# Mutations in a nanobody directed at a BrnT family toxin

A phenylalanine borne on a helix is the most distinctive residue of the site examined here, which spans helices, strands and loops of the target, a bacterial BrnT family toxin. The binder is a nanobody (VHH). All structures, and all judgments of whether a mutation strengthens, weakens or preserves binding, are computed rather than measured.

Target sequence: MIENGYIDFEWDECKAAINAEKHGVSFEAAADAFSDPYARVVPNGKHSDYEERFFLIGMDLESRVLTVCHCERRGGSTIRIISARKSTRTEEREYWRYRNE

Starting nanobody: AVQLQASGGGFVQPGGSLRLSCAASGFTSILMPLGWFRQAPGKEREFVSAIRGFNGITYYADSVKGRFTISRDNSKNTVYLQMNSLRAEDTATYYCAASQGQLIRPKGFVYWGQGTQVTVSS

The two are predicted to dock like this:
């Protein structure tokens, strides 16, 4: 039996509004970046040692490379989006290097 | 830290079956693909199979396609390798690994577990 994963997204609506105002990135766009087959996920070791937070670096549907801070809930079936922004130039360069190798 | 614990290796006759398990713990994400590699003595480590947690898409090396089946239980953060129709050339130490990237490529697997020995012999 082939198992197809489906992931639910959740977030705090007040944080989503603040994030959109501050960074110009909606959490809906951030959720779309999780479908990018070239996305990379890295542990946020400096900030997430006890919270299991991660950064996803992936492209949204508007072709922006985003950095999305998130954590996992319900055994990994739910992604909680914490913040999202356009990737820095260094992060974007790493994204394209990985994608083109 | 990411920790990967592989088990289930053993001795089996040609044509037999074994099931390997690998439990992932620590800071593992369901978005990190999990996979299996193997290394026979005197040979380079080679990719065997991988599975993405996000959508369950599976990948197999040509040498094992049709005989091996990878599966994943995200609730236990565990990946399995069902090995059927085993052959002598499948004899190797099998390693569980995790990738940072969604694209499956050998160099993208950066977290490695201890191996489990599989020996296929008459």
């Amino acid at each position: 039996m082939i198992e197809n994963g489906y992931i639910d997204f959740e977030w705090d609506e007040c944080k989503a509004a603040i994030n959109a105002e501050k960074h110009g990135v909606s959490f809906e766009a951030a959720a779309d970046a999780f479908s990018d087959p070239y996305a990379r996920v890295v542990p946020n070791g400096k900030h997430s040692d006890y919270e299991e937070r991660f950064f996803l670096i992936g492209m949204d549907l508007e072709s922006r490379v985003l950095t999305v801070c998130h954590c996992e809930r319900r055994g990994g079936s739910t992604i909680r989006i914490i913040s999202a922004r356009k990737s820095t130039r260094t992060e974007e360069r790493e994204y394209w290097r990985y994608r083109n190798e | 830290a990411v920790q990967l614990q592989a088990s289930g290796g053993g001795f089996v006759q040609p044509g037999g079956s074994l099931r390997l398990s690998c439990a992932a713990s620590g800071f593992t994400s369901i978005l990190m693909p999990l996979g299996w590699f193997r290394q026979a003595p005197g040979k380079e480590r080679e990719f065997v199979s991988a599975i993405r947690g996000f959508n369950g898409i599976t990948y197999y090396a040509d040498s094992v396609k049709g005989r091996f089946t990878i599966s994943r239980d995200n609730s236990k953060n565990t990946v399995y390798l069902q090995m059927n129709s085993l052959r002598a050339e499948d004899t190797a130490t099998y390693y569980c690994a995790a990738s940072q990237g969604q694209l499956i490529r050998p160099k993208g697997f950066v977290y490695w577990g201890q191996g489990t020995q599989v020996t296929v012999s008459s």

Numbering is sequential along each chain and follows no antibody scheme. Each variant is made from the template, the best design so far, and compared with it.

## G108D

Binder Gly108 lies in CDR3. Its contacts are unknown because the starting design cannot be placed reliably on the target. With G108D, the binder is expected to bind about as tightly as before. The added carboxylate leaves the placement unresolved, and the starting design remains the template.

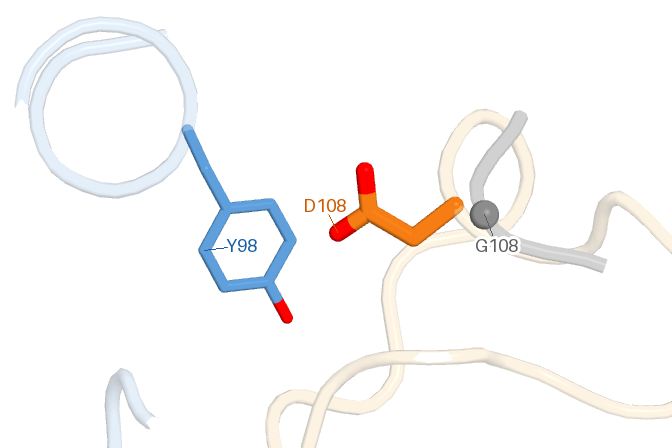
G108D is shown with target Tyr98, with the old side chain in gray, the new one in orange and the target in blue. Throughout, dashed lines are the polar contacts of just the one model drawn; the text follows the consensus of the predictions, so the two can differ.

## N55L

Binder Asn55, a polar CDR2 residue with no assignable partner, becomes a hydrophobic leucine of similar size. The N55L form is predicted to grip the target about as tightly as the template. Its binding mode is still undefined, and the mutation is not kept.

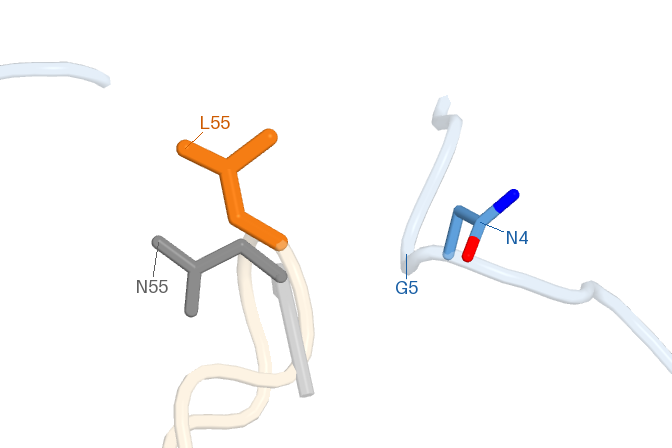
N55L is shown with target Asn4 and Gly5.

## F27N and L103W

This variant removes an aromatic ring at binder Phe27 in CDR1 and adds one at Leu103 in CDR3, both without known contacts. With F27N and L103W in place, the binder roughly matches the template in predicted binding. No dependable structure emerges to distinguish neutral changes from opposing ones, and neither is retained.

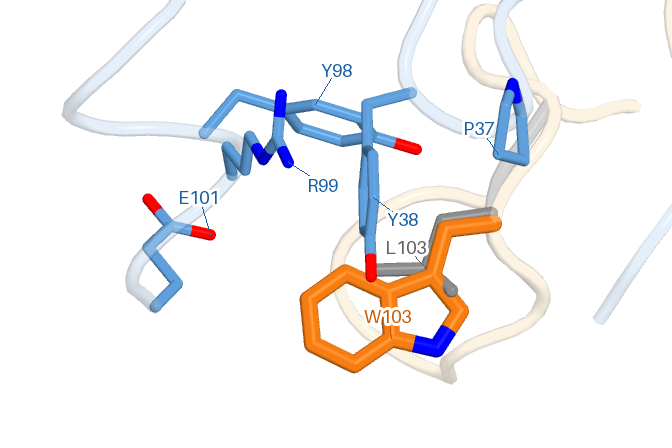
L103W is shown with target Pro37, Tyr38, Tyr98, Arg99 and Glu101.

## R105F

Here R105F is examined, replacing a binder CDR3 arginine whose partners are undetermined in the template. Predicted binding to the target is diminished by it. The variant cannot be positioned with confidence, so contacts do not explain the loss. A rigid, nonpolar ring may suit this position less well than a polar side chain. Arg105 stays.

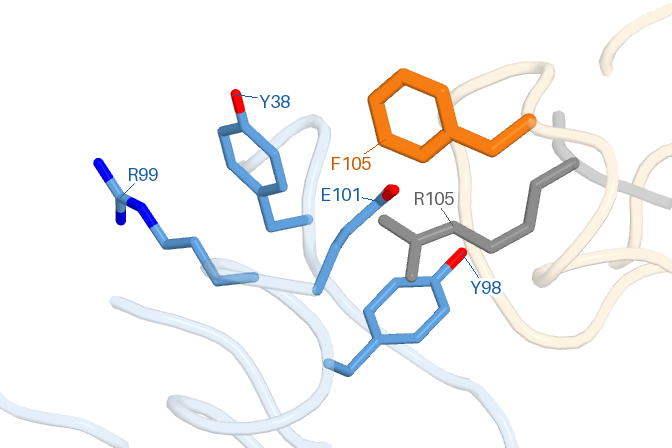
R105F is shown with target Tyr38, Tyr98, Arg99 and Glu101.

## S29R and Y111E

Binder Ser29 in CDR1 and Tyr111 in CDR3, neither with established contacts, both become charged residues. With S29R and Y111E, the binder is expected to bind less tightly. The complex remains too uncertain to show whether the bulky arginine, the new acid or the lost ring is responsible. Both mutations are dropped.

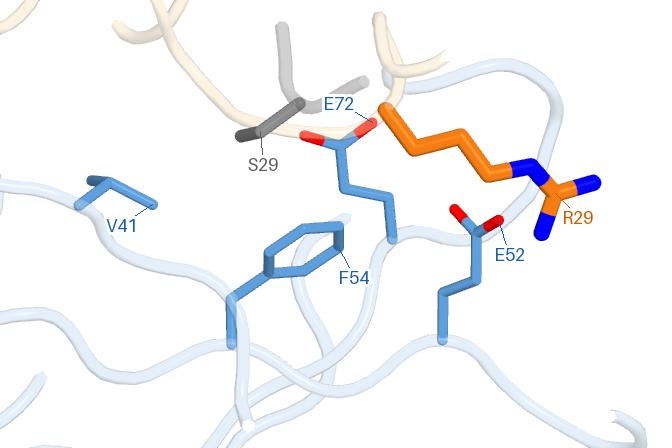
S29R is shown with target Val41, Glu52, Phe54 and Glu72.

## L31E and R105S

Binder Leu31 in CDR1 becomes acidic, and Arg105 in CDR3 shrinks to serine. The template offers no trustworthy contacts for either. The L31E and R105S form is predicted to hold the target about as tightly as the template.

This variant does adopt a defined position, in which Glu31 forms a salt bridge with target Arg40, while Ser105 rests against target Asp8 and hydrogen bonds to it. These polar contacts may only repay the cost of shedding water, or the mutations may offset each other. The template is unchanged.

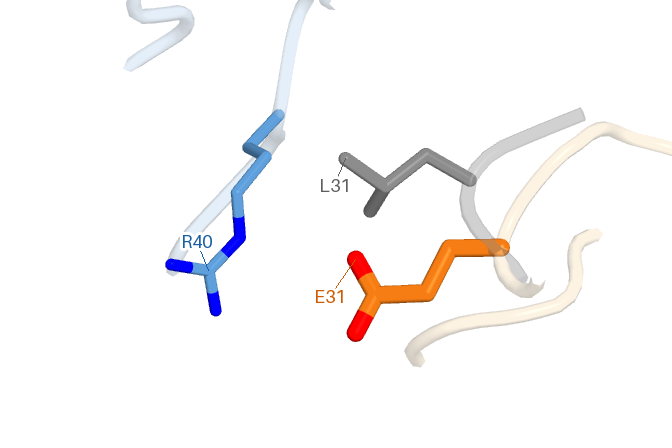
L31E is shown with target Arg40, with the old binder laid onto the new pose.

## T28I and L31I

Binder Thr28 and Leu31, CDR1 residues whose partners in the template are unknown, both become isoleucine. With T28I and L31I in place, the binder outperforms the template in predicted binding.

The complex is now defined. Ile31 packs against target Phe34 and Val41, whereas Ile28 only grazes target Phe54. Isoleucine is hydrophobic like leucine but branches closer to the backbone, which may fit the nonpolar surface between the target's helix and strand. The contacts point toward position 31, although neither mutation is tested alone. This variant becomes the template.

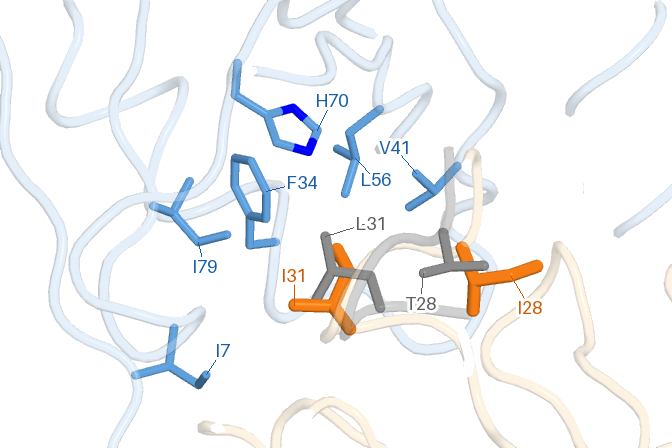
L31I and T28I are shown with target Ile7, Phe34, Val41, Leu56, His70 and Ile79.

## G53A and G56N

Here G53A and G56N are examined in CDR2, where binder Gly53 brushes target Ile7 and Gly56 has no persistent partner. Predicted binding is essentially unaffected by them. Ala53 touches Ile7 just as lightly, and Asn56 finds no lasting contact. The small additions appear to be accommodated without extending the interface, and they are not carried forward.

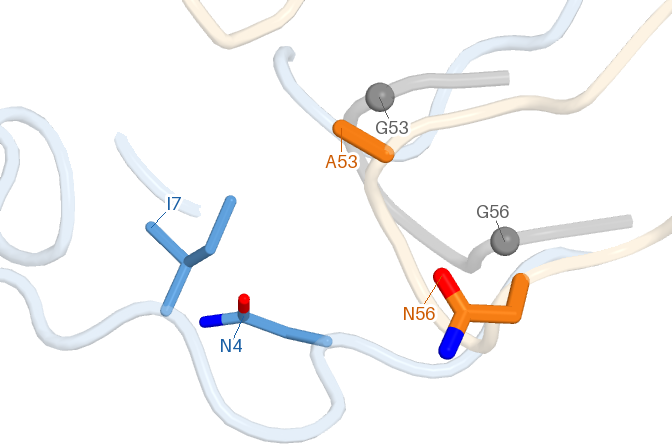
G53A and G56N are shown with target Asn4 and Ile7.

## M32Y and G53Y

Tyrosines replace binder Met32, a CDR1 residue lying against target Val41, and Gly53, in marginal contact with target Ile7. With M32Y and G53Y, the binder is expected to bind far less tightly.

The variant no longer has a reliable placement. A rigid ring may not fit where flexible methionine adapts to Val41, or tyrosine may overfill a space that accepts glycine and alanine at position 53. The effects cannot be separated, and the template stands.

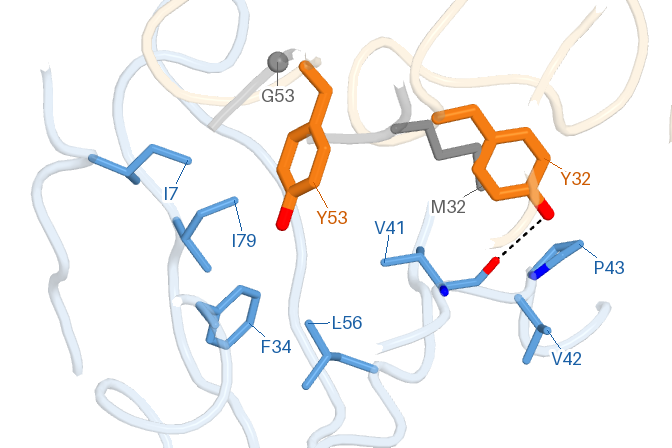
M32Y and G53Y are shown with target Ile7, Phe34, Val41, Val42, Pro43, Leu56 and Ile79.

## I28L and F54R

Binder Ile28, which makes only glancing contact with target Phe54, becomes leucine. The binder's own Phe54, in CDR2, nestles against target Ile7, Phe9, Phe34 and Ser35 and becomes arginine. The I28L and F54R form is predicted to grip the target far less tightly.

No new contacts can be assigned. The likelier cause is the exchange of an aromatic ring for a charge in a largely hydrophobic patch, though a contribution from the conservative I28L is not excluded. Neither is kept.

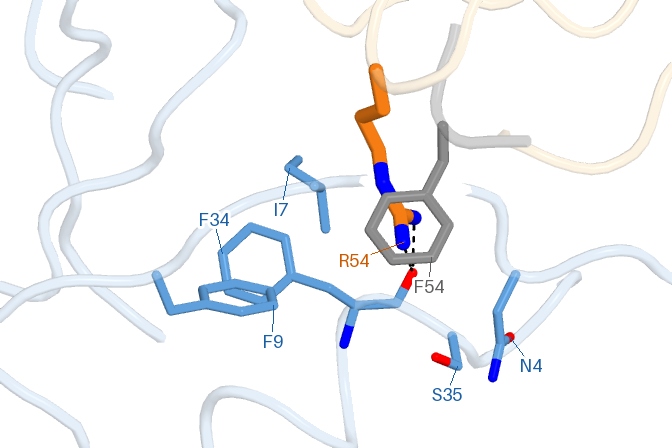
Binder mutation F54R is shown with target Asn4, Ile7, Phe9, Phe34 and Ser35.

## N55R and G101N

Binder Asn55 in CDR2 lightly touches target Asn4, and Gly101 in CDR3 skims target Ala39, Arg40 and Tyr98. With N55R and G101N in place, the binder underperforms the template in predicted binding.

Its position on the target becomes uncertain. Glycine may allow CDR3 a close approach that asparagine obstructs, but the long, charged Arg55 could also interfere. The template is retained.

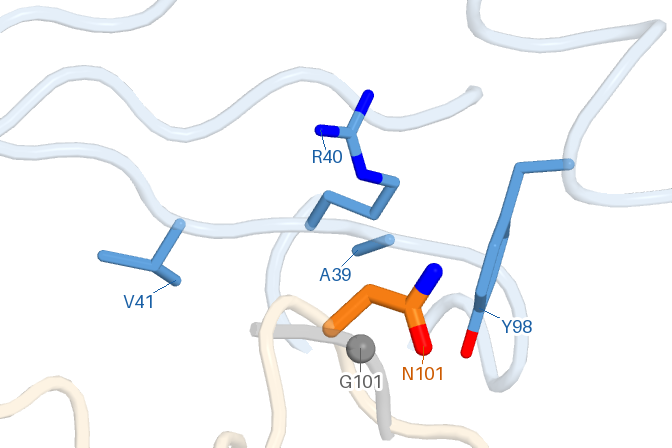
G101N is shown with target Ala39, Arg40, Val41 and Tyr98, with the variant laid onto the earlier design's pose.

## L103I

Here L103I is examined in CDR3. Binder Leu103 lies against target Tyr38, and its backbone hydrogen bonds to target Tyr98 and to the backbone of target Pro37. Computed binding is largely unaffected by the mutation.

Ile103 preserves these interactions and adds packing against Pro37. The hydrogen bonds use the binder's main chain, which probably explains why a similar side chain serves equally well. Leu103 stays.

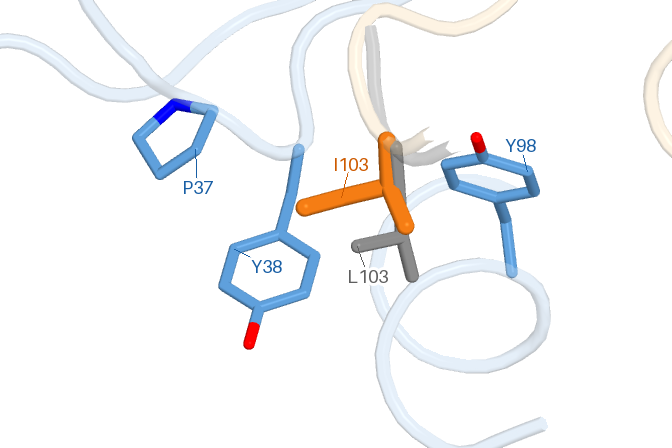
L103I is shown with target Pro37, Tyr38 and Tyr98.

## Y111F

Binder Tyr111 in CDR3, which just reaches target Pro43, loses its hydroxyl. With Y111F, the binder is expected to bind about as tightly as the template. Phe111 makes no sustained contact, suggesting that the original touch contributes little. The mutation is not adopted.

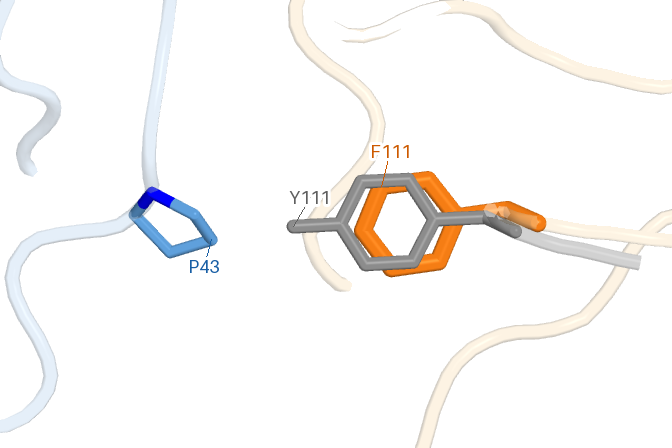
Y111F is shown with target Pro43.

## I104P

Binder Ile104 in CDR3 has no consistent contact with the target and becomes proline. The I104P form is predicted to grip the target more tightly.

Pro104 has no regular partner either, so direct contacts do not explain the gain. Proline restricts backbone rotation and may hold the loop in a shape that presents neighboring Leu103 to the target. I104P joins T28I and L31I in the template.

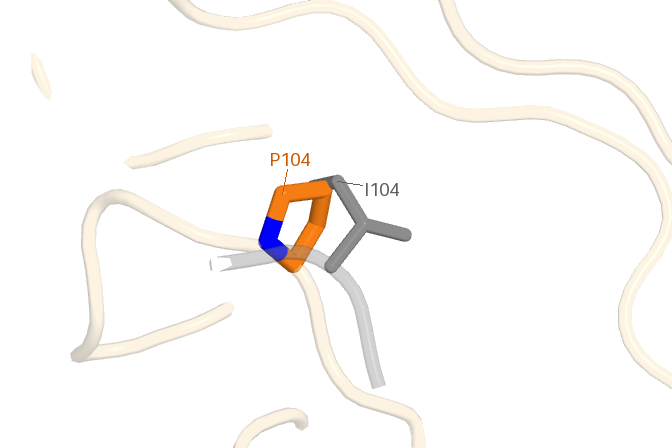
I104P is shown, with no target residue close enough to be drawn.

## S29W and G53W

Binder Ser29 in CDR1 sits against target Phe54 and hydrogen bonds to target Glu72, while Gly53 in CDR2 grazes target Ile7. With S29W and G53W in place, the binder falls far below the template in predicted binding.

The complex loses its defined arrangement. Tryptophan removes the serine hydroxyl and may crowd either position. The result is consistent with the earlier losses involving Arg29 and Tyr53, but each of these large residues is tested only alongside another mutation. Both tryptophans are discarded.

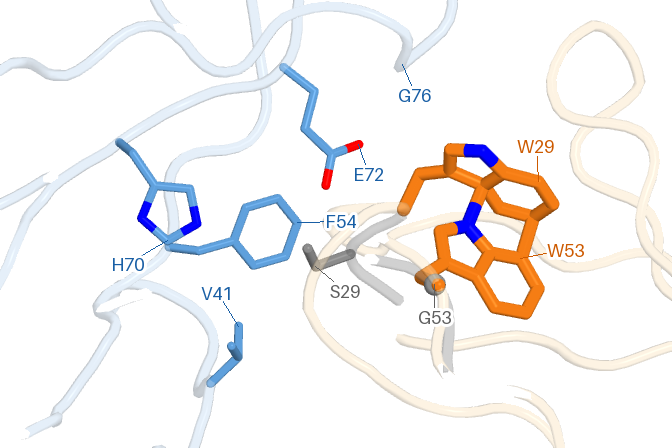
S29W and G53W are shown with target Val41, Phe54, His70, Glu72 and Gly76, with the variant laid onto the earlier design's pose.

## R52N

Here R52N is examined in CDR2, where binder Arg52 makes slight contact with target Pro37. Predicted binding to the target is greatly enhanced by it.

Asn52 itself has no stable contact with the target, but new interactions appear elsewhere. Binder Ile30 packs against target Ile7 and Ile79, and the backbone of framework Ser75 hydrogen bonds to that of target Gly75. Removing a long, charged side chain may let the nanobody settle more closely on the site. R52N is carried forward.

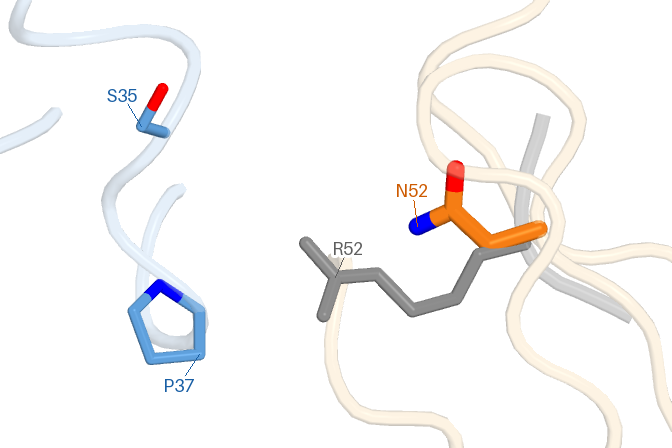
R52N is shown with target Ser35 and Pro37.

## The resulting design and the target's preferences

The best design carries T28I, L31I, R52N and I104P. It is predicted to bind far more tightly than the starting nanobody, and its interface is modelled with moderate confidence.

Final nanobody: AVQLQASGGGFVQPGGSLRLSCAASGFISIIMPLGWFRQAPGKEREFVSAINGFNGITYYADSVKGRFTISRDNSKNTVYLQMNSLRAEDTATYYCAASQGQLPRPKGFVYWGQGTQVTVSS

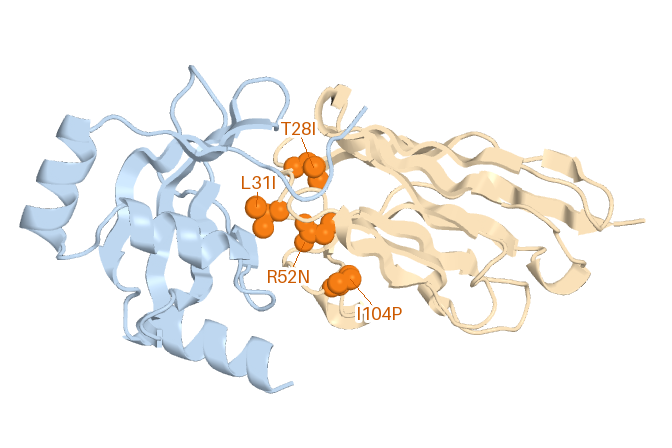
The whole final complex is shown with the target in pale blue, the binder in pale orange and the side chains that differ from the start as orange spheres.

The predictions favor hydrophobic coverage of the surface around target Phe34. Binder Phe54 supplies an aromatic ring against target Ile7, Phe9, Phe34 and Ile79. In CDR1, nonpolar Ile30 meets target Ile7 and Ile79, Ile31 meets Phe34 and Val41, and Met32 also covers Val41. Binder Phe27 lies against target Glu52 and Phe54, while small, polar Ser29 and the backbone of Ile30 hydrogen bond to target Glu72.

They also favor a CDR3 that satisfies the target's backbone. Binder Gln100, Gln102 and Leu103 pair main chain to main chain with target Val41, Ala39 and Pro37, respectively. Long polar side chains add further hydrogen bonds, from Gln100 to target Arg40, from Gln102 to the backbone of target Phe34 and Asp36, and from Arg105 to the backbone of target Tyr98 and Arg99. Arg105 also rests against target Tyr38 and Tyr98, and either leucine or isoleucine suits position 103. Away from direct contact, the binder fares better with asparagine than arginine at 52 and with proline than isoleucine at 104.

The predictions disfavor phenylalanine at binder position 105. On the weaker evidence of paired mutations, they also argue against a positive charge at 54, bulky residues at 29 and 53, tyrosine at 32 and asparagine in place of Gly101.